Interviewer: The starting design is a nanobody against a STAS domain-containing protein.

Target: MRASLQVSTQVGPGQAVLRLAGDCDEDTEQSLGESLTKVLAQAPPVLEIDLSGLNFGDSSLLHALLRALRAQESRQGRLVLRGPLSSRVRQLFRQSGTMGVFEDCLEEGGNDGSRRSGTTRSAGGSDVGEVAES

Starting binder: QVQLQESGGGLVQAGGSLRLSCAASGRTDSILVMGWFRQAPGTEREFVAAIRWRSGSTYYADSVKGRFTISIDKAKNTVYLQMNSLKPEDTAVYYCAALSLDGPGWFYDYWGQGTQVTVSS

Predicted starting complex, target first:
């Protein structure tokens, strides 16, 4: 068995999103590089790279992320790295010393649910029962 | 190309302070991030602190938070590391590093030669 990476792109007004899912390694480097080249050619003011679906990354991931960062910085665009990061990807950033580079770009996503301590939405209507009440 | 020269190392007693400097020259307009790393004999080089050139945003290794402060003087193209409350385990060669737009690598592209910091007990 070998690494499997799925790469998808969405281009919209003012933003492009490159979503990564699976494992990023040497075997997927060319495919990721080609997708990144296509997205960067659109010169998006904001490029988001969604890492939340990645289970694993190695130096090939770092290479791609630094390439994206350099491209956006050179044309005064923004790079956003969408988390949450898997523990293995976070460890890659720490061990390589790149966490300080990427932390300003990293957004862990919408976790407003973490403020929900004791507040509930009890609109009550037509729920099917309270078996799933917690 | 970017050249980096560290200074300010030396011998200091535990609890003391030192301020390291790193002067950048060459294509300094391409610098994105400046950072400090350190290496003690028989260990791997470890990250200490980094600062983004444009925004001034900082990041620190857990082992130095609250004791070390990284800062920048853009007019002098110089980054500083203020090291307070020094401990013997801070003894190391400290290296300045830069990540630039035009660098050849995928990591910090340019490195100084290092400056020795020795903390005696």
């Amino acid at each position: 068995m070998r690494a499997s990476l799925q790469v998808s792109t969405q281009v919209g007004p003012g933003q492009a999103v490159l979503r990564l899912a699976g494992d990023c390694d040497e075997d997927t480097e060319q495919s990721l590089g080609e997708s990144l080249t296509k997205v960067l050619a659109q010169a998006p003011p904001v490029l988001e790279i969604d890492l939340s679906g990645l289970n694993f990354g190695d130096s090939s991931l770092l290479h791609a992320l630094l390439r994206a960062l350099r491209a956006q910085e050179s044309r005064q665009g923004r790079l956003v790295l969408r988390g949450p990061l898997s523990s293995r990807v976070r460890q890659l950033f720490r061990q390589s010393g790149t966490m300080g580079v990427f932390e300003d770009c990293l957004e862990e996503g919408g976790n407003d649910g973490s403020r929900r301590s004791g507040t509930t939405r009890s609109a009550g209507g037509s729920d099917v029962g309270e078996v799933a009440e917690s | 190309q970017v050249q980096l020269q560290e200074s300010g190392g030396g011998l200091v007693q535990a609890g003391g302070s030192l301020r390291l400097s790193c002067a950048a020259s060459g294509r300094t307009d391409s610098i994105l991030v400046m950072g400090w790393f350190r290496q003690a004999p028989g260990t791997e080089r470890e990250f200490v602190a980094a600062i983004r050139w444009r925004s001034g945003s900082t990041y620190y290794a857990d082992s130095v938070k609250g004791r070390f402060t990284i800062s920048i003087d853009k007019a002098k193209n110089t980054v500083y590391l203020q090291m307070n409350s020094l401990k013997p385990e801070d003894t190391a060669v400290y290296y300045c590093a830069a990540l630039s737009l035009d660098g050849p690598g995928w990591f910090y592209d340019y490195w100084g030669q290092g400056t020795q910091v020795t903390v005696s007990s």

How does it sit?

Designer: Every structure and outcome here is computed, and none comes from an assay. Numbering runs sequentially along each chain, and residues are the binder's unless I call them the target's.

In CDR2, Arg52 forms salt bridges with target Glu73 and Asp104, while Arg54 also pairs with that glutamate. CDR3 lays hydrophobic side chains against target His63, Leu66, Thr98 and Val101, and holds target Arg70 through backbone hydrogen bonds and Asp109. CDR1 adds packing. This design is our first reference, the running best against which each round is compared.

Interviewer: Does a variant with p.Phe107Asp and p.Tyr108Arg bind more tightly?

Designer: No, predicted binding is weaker, so the reference stays. Phe107 rests against target Ser96 and Thr98, and Tyr108 against target Val101. Replacing both rings with charges probably spoils that packing, but the variant cannot be placed reliably.

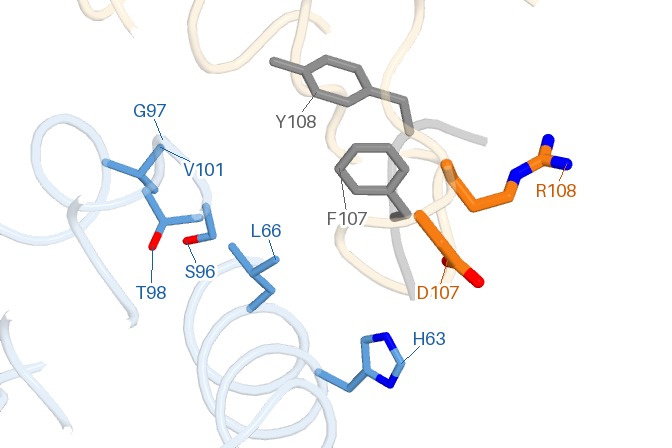
Mutations p.Phe107Asp and p.Tyr108Arg near target Ser96, Thr98 and Val101, with old side chains gray, new ones orange and target residues blue. Here and below, any dashes link polar atoms that lie close in one sampled model; only those that persist from model to model count as bonds in the text.

Interviewer: Is p.Ser55Arg with p.Pro104Gly a gain, a loss or neutral?

Designer: A predicted gain, and the new reference. Ser55 only grazes target Asp104, whereas arginine forms salt bridges with target Glu73 and Asp104. Pro104 has no stable contact, but glycine's backbone hydrogen-bonds to target His63. Gly103 also gains a backbone bond to target Arg70, and Trp106 meets target Ser59. Charge pairing and loop flexibility may both help; their contributions aren't separated.

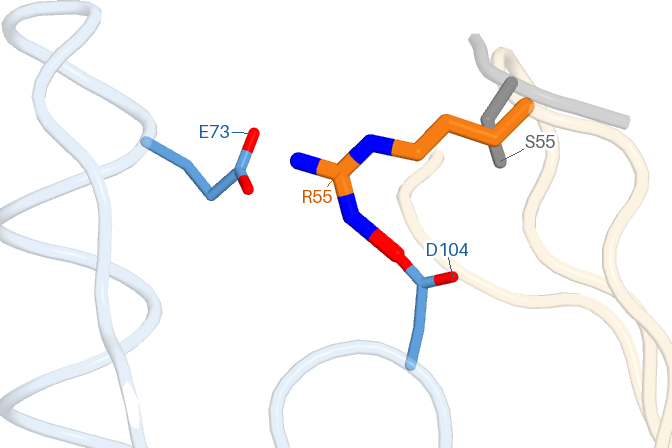
Mutation p.Ser55Arg with target Glu73 and Asp104.

Interviewer: Is p.Asp109Ala likely to make the binder stickier?

Designer: No, it's predicted to be less sticky and is dropped. Alanine cannot form the salt bridge to target Arg70, and the loop's backbone hydrogen bonds rearrange, suggesting that aspartate helps position CDR3.

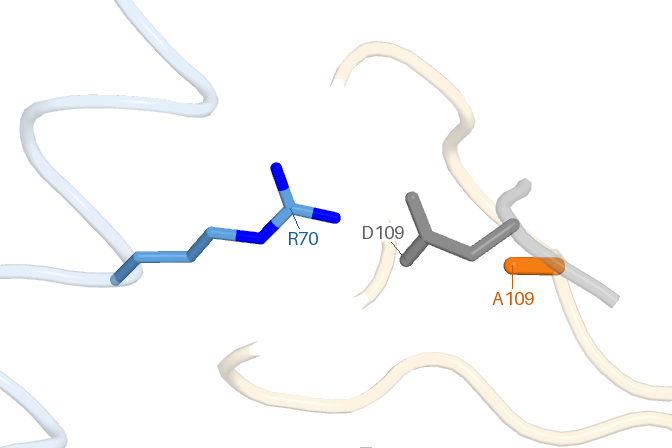
Mutation p.Asp109Ala with target Arg70.

Interviewer: Would p.Leu99Asp with p.Gly104Glu be worth keeping?

Designer: No, modelled binding declines sharply. Position 99 trades packing against target Leu66 and Val101 for a salt bridge to target Arg70. Glu104 loses the backbone bond to target His63, and Tyr108 leaves target Val101. A charge in that greasy patch may be costly, though either mutation could be responsible.

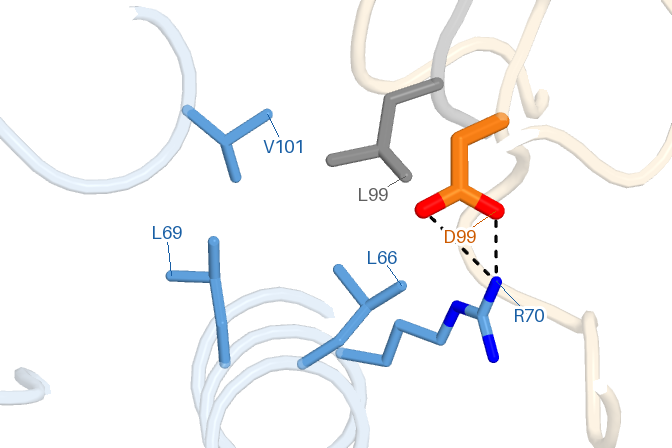
Mutation p.Leu99Asp with target Leu66, Arg70 and Val101.

Interviewer: Does p.Leu32Ile tighten binding?

Designer: Yes, predicted binding is much tighter, and this becomes the reference. Both isomers lie against target Glu73, so the contacts don't explain the gain. Isoleucine branches closer to the backbone, which might steady CDR1.

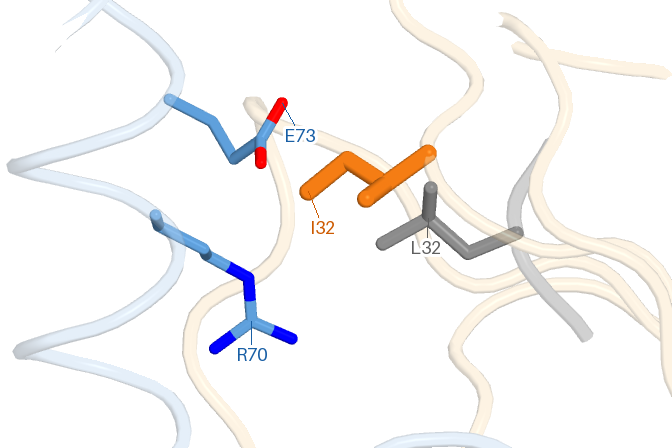
Mutation p.Leu32Ile with target Arg70 and Glu73.

Interviewer: How would you label p.Tyr108Arg alone?

Designer: A large predicted loss, so tyrosine stays. Its ring covers target Val101, a nonpolar partner that probably suits arginine poorly. The variant's position is too uncertain to describe new contacts.

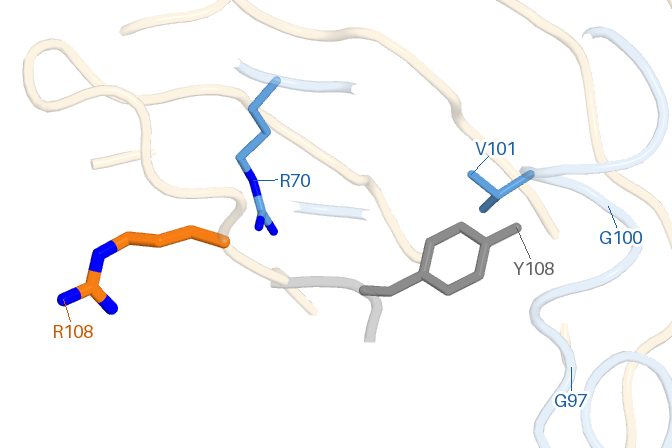
Mutation p.Tyr108Arg, laid onto the earlier design's pose, with target Arg70 and Val101.

Interviewer: Should p.Leu101Phe make it stickier?

Designer: Yes, it's expected to be stickier, and it joins the reference. Leucine touches target Arg70, Glu73 and Ser74; phenylalanine gives up the glutamate contact as the binder shifts. The flat ring may fit this helix surface better.

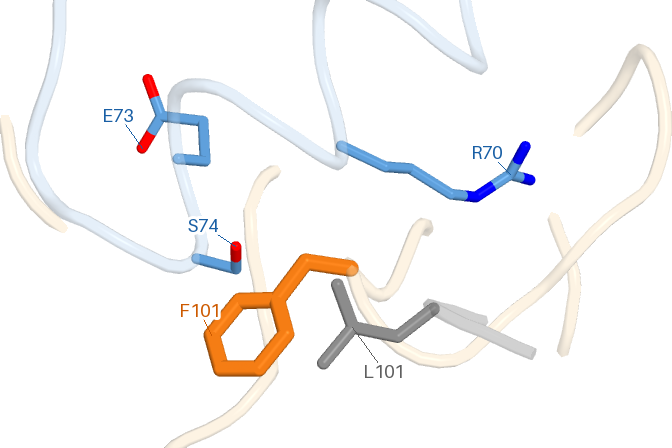
Mutation p.Leu101Phe with target Arg70, Glu73 and Ser74.

Interviewer: Are p.Thr58Gln and p.Gly103Ser worth adopting together?

Designer: No, computed binding falls steeply. Thr58 merely brushes target Gly129, and glutamine finds no lasting partner. Ser103 retains the backbone bond to target Arg70, but neighbouring Gly104 loses its bond to target His63. A side chain at 103 may distort the turn, although this round doesn't isolate it.

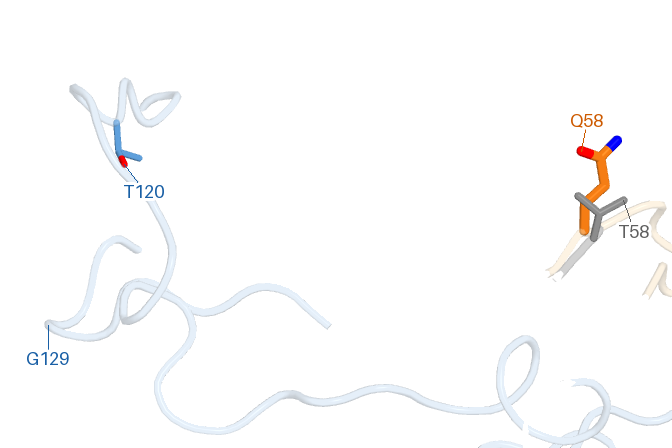
Mutation p.Thr58Gln with target Thr120 and Gly129.

Interviewer: Is binding tighter with p.Gly103Asp and p.Gly104Arg?

Designer: No, it's predicted to be far weaker, and both glycines stay. Asp103 replaces a backbone bond to target Arg70 with packing and a salt bridge, but Arg104 lets go of target His63. The binder moves, and Phe101, Gly105 and Trp106 each lose a contact. The new charge pair apparently cannot compensate for a disturbed loop.

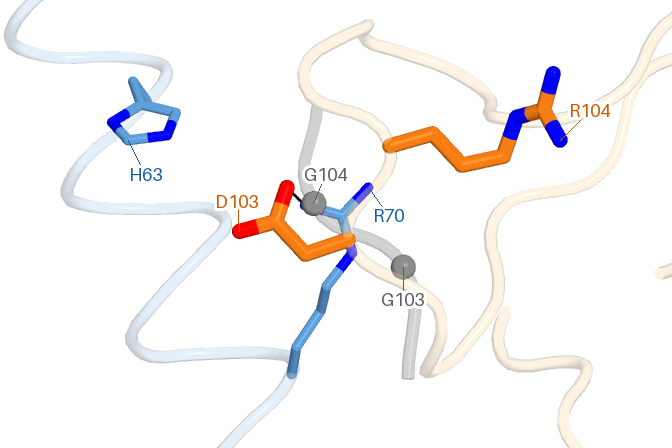
Mutations p.Gly103Asp and p.Gly104Arg with target His63 and Arg70.

Interviewer: Gain, loss or neutral for p.Arg52Lys with p.Arg54Ser?

Designer: A large computed loss; neither is kept. In a shifted pose, lysine still pairs with target Asp104 and contacts target Val101, but serine has no steady partner. Neither position now bridges to target Glu73, which plausibly explains the decline.

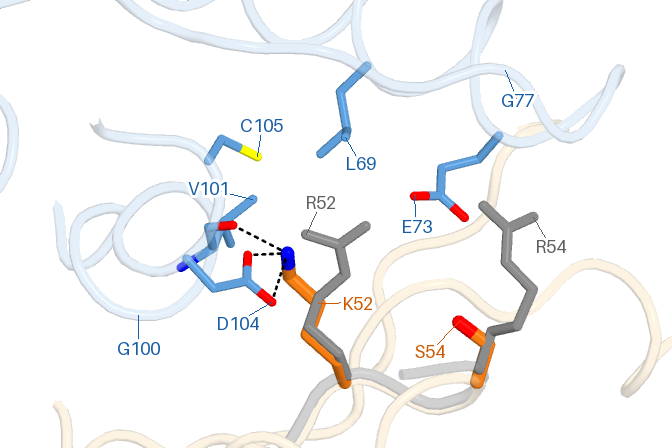
Mutations p.Arg52Lys and p.Arg54Ser with target Glu73, Val101 and Asp104.

Interviewer: Is the p.Ser57Ala variant likely to be stickier?

Designer: No, predicted binding is essentially unchanged, and the reference stands. Serine's hydrogen bond to target Asp104 gives way to simple packing as the binder shifts, so the hydroxyl seems dispensable.

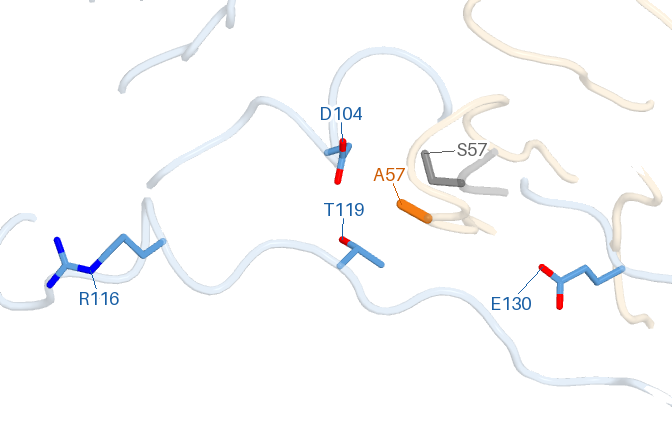
Mutation p.Ser57Ala with target Asp104, Arg116 and Thr119.

Interviewer: Would p.Ser100Val be worth keeping?

Designer: No, modelled binding declines. Both residues bond to target Arg70 through their backbone. The pose changes, but the contacts offer no clear cause.

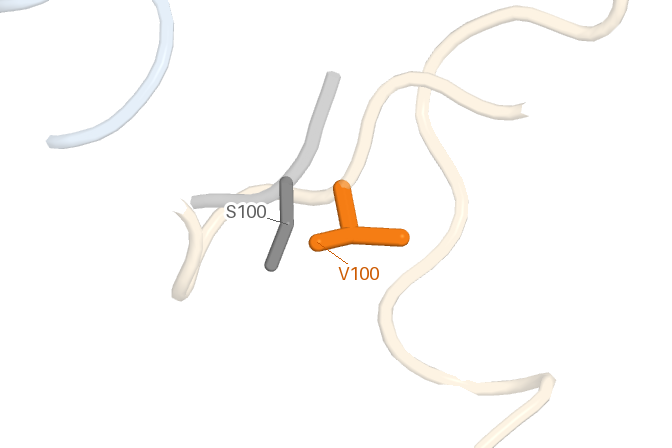
Mutation p.Ser100Val, with no target residue close enough to draw.

Interviewer: Does the p.Gly103Tyr variant bind more tightly?

Designer: No, the prediction is much weaker binding, so glycine remains. The backbone bond to target Arg70 survives, but the binder shifts and Gly104 loses target His63. That lost bond echoes the serine variant, suggesting that the turn needs glycine's small size or flexibility.

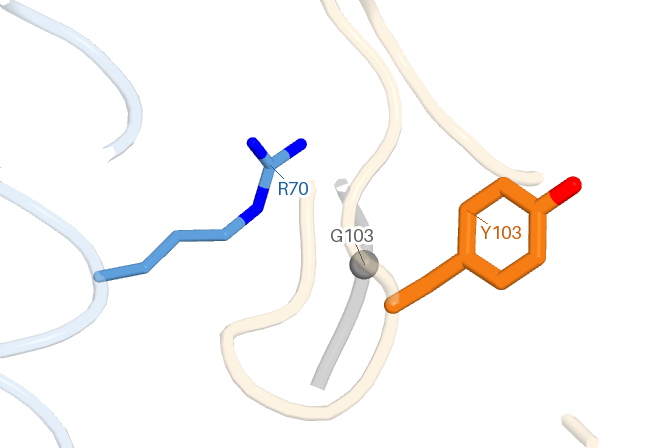
Mutation p.Gly103Tyr with target Arg70.

Interviewer: What label goes on p.Ile32Val with p.Gly104Arg?

Designer: A large predicted loss, leaving the reference as it is. There, Ile32 touches target Arg70 and Glu73; the shorter valine reaches only the glutamate. Arg104 keeps the backbone bond to target His63 this time. Reduced packing, a less flexible loop, or both could be responsible.

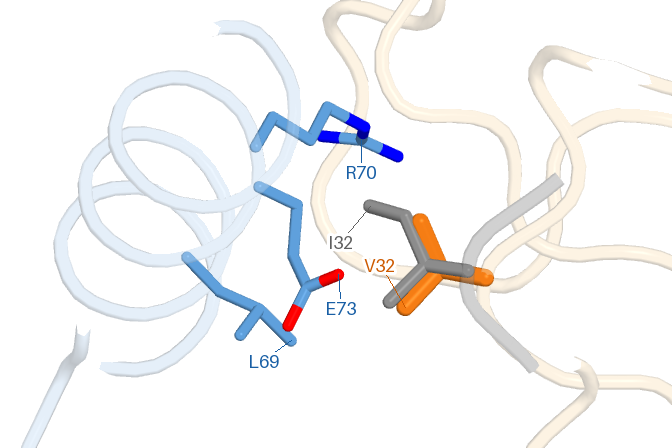
Mutation p.Ile32Val with target Leu69, Arg70 and Glu73.

Interviewer: Might p.Asp109Ile make it stickier?

Designer: No, it's expected to be far less sticky and is discarded. No dependable pose emerges, but isoleucine, like alanine, lacks the charge to pair with target Arg70. Both results point to that salt bridge's value.

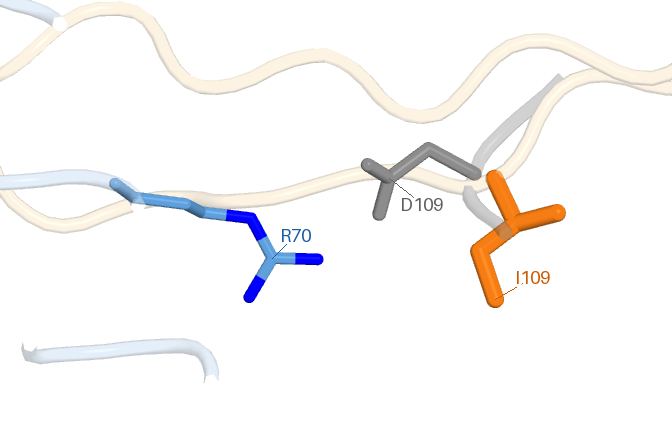
Mutation p.Asp109Ile, laid onto the earlier design's pose, with target Arg70.

Interviewer: Is p.Ser57Asp worth adopting?

Designer: No, predicted binding drops sharply. The hydrogen bond to target Asp104 becomes an encounter between negative charges, and the binder shifts. Since alanine is tolerated here, repulsion is a likelier cause than the missing bond.

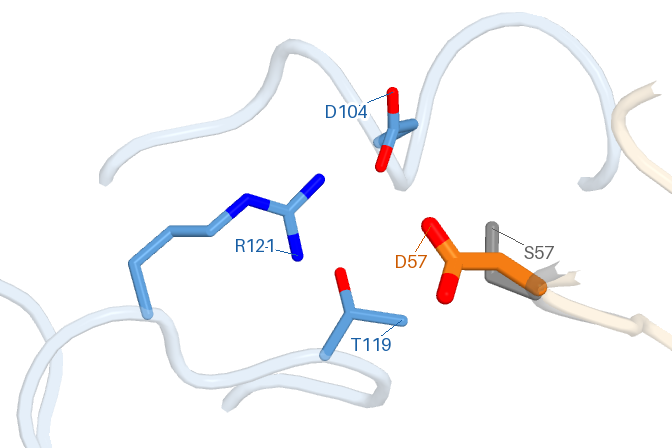
Mutation p.Ser57Asp, with the old binder laid onto the new pose, near target Asp104, Thr119 and Arg121.

Interviewer: Does p.Arg55Glu give tighter binding?

Designer: No, computed binding is weaker, so arginine stays. In the reference it pairs with target Asp104, despite lying near target Arg78. Glutamate instead faces target Glu73 and Asp104 in an altered pose, and probably repels both.

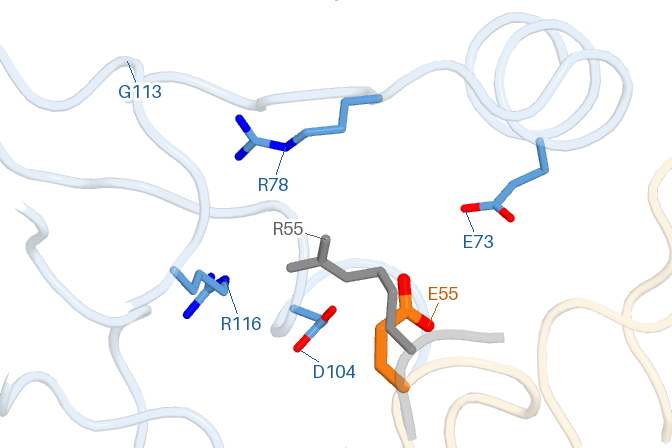
Mutation p.Arg55Glu with target Glu73, Arg78 and Asp104.

Interviewer: Is p.Tyr108Trp a gain, a loss or neutral?

Designer: A large predicted loss, and it isn't kept. Tryptophan still meets target Val101, but the binder moves: Phe47 leaves target Gly100, Gly104 loses target His63, and Phe107 swaps target Gly97 for target Leu66. The larger ring may dislodge the surrounding interface.

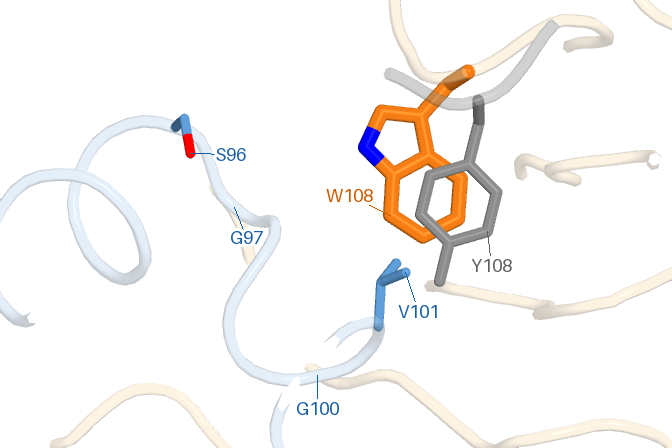
Mutation p.Tyr108Trp with target Gly97, Gly100 and Val101.

Interviewer: Which design comes out best overall?

Designer: The one carrying p.Leu32Ile, p.Ser55Arg, p.Leu101Phe and p.Pro104Gly. It is predicted to bind far better than the start, with a confidently modelled interface.

Final binder: QVQLQESGGGLVQAGGSLRLSCAASGRTDSIIVMGWFRQAPGTEREFVAAIRWRRGSTYYADSVKGRFTISIDKAKNTVYLQMNSLKPEDTAVYYCAALSFDGGGWFYDYWGQGTQVTVSS

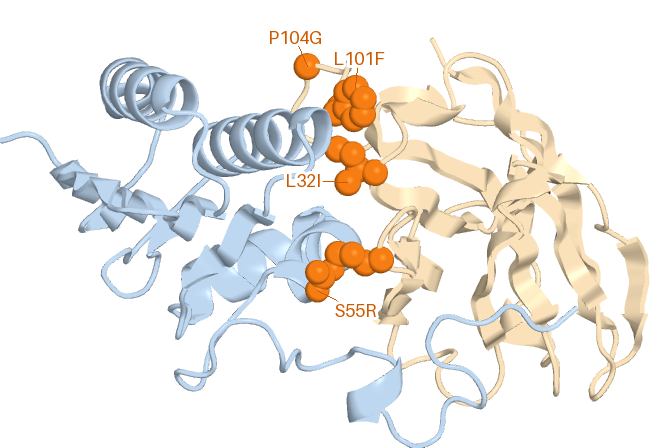
The whole final complex, target pale blue and binder pale orange, with side chains that differ from the start as orange spheres.

Interviewer: What does this target want from a binder?

Designer: The predictions favor arginines at 52, 54 and 55 facing target Glu73 and Asp104, with a small neutral residue at 57. Around target Arg70, they favor Asp109's negative charge, hydrophobic packing from Ile32 and Phe101, and backbone bonds from Ser100 and the glycine turn at 103 to 105, which also reaches target His63. Target Leu66 and Val101 suit nonpolar cover from Leu99, with Tyr108 sharing the valine.

They disfavor acids at 55 or 57, removing the charge at 109, valine at 100, and arginine or tryptophan at 108. Side chains at 103 or 104 also look risky, though 104 never changes alone. Even a new salt bridge appears a poor trade when packing and backbone bonds are lost with it.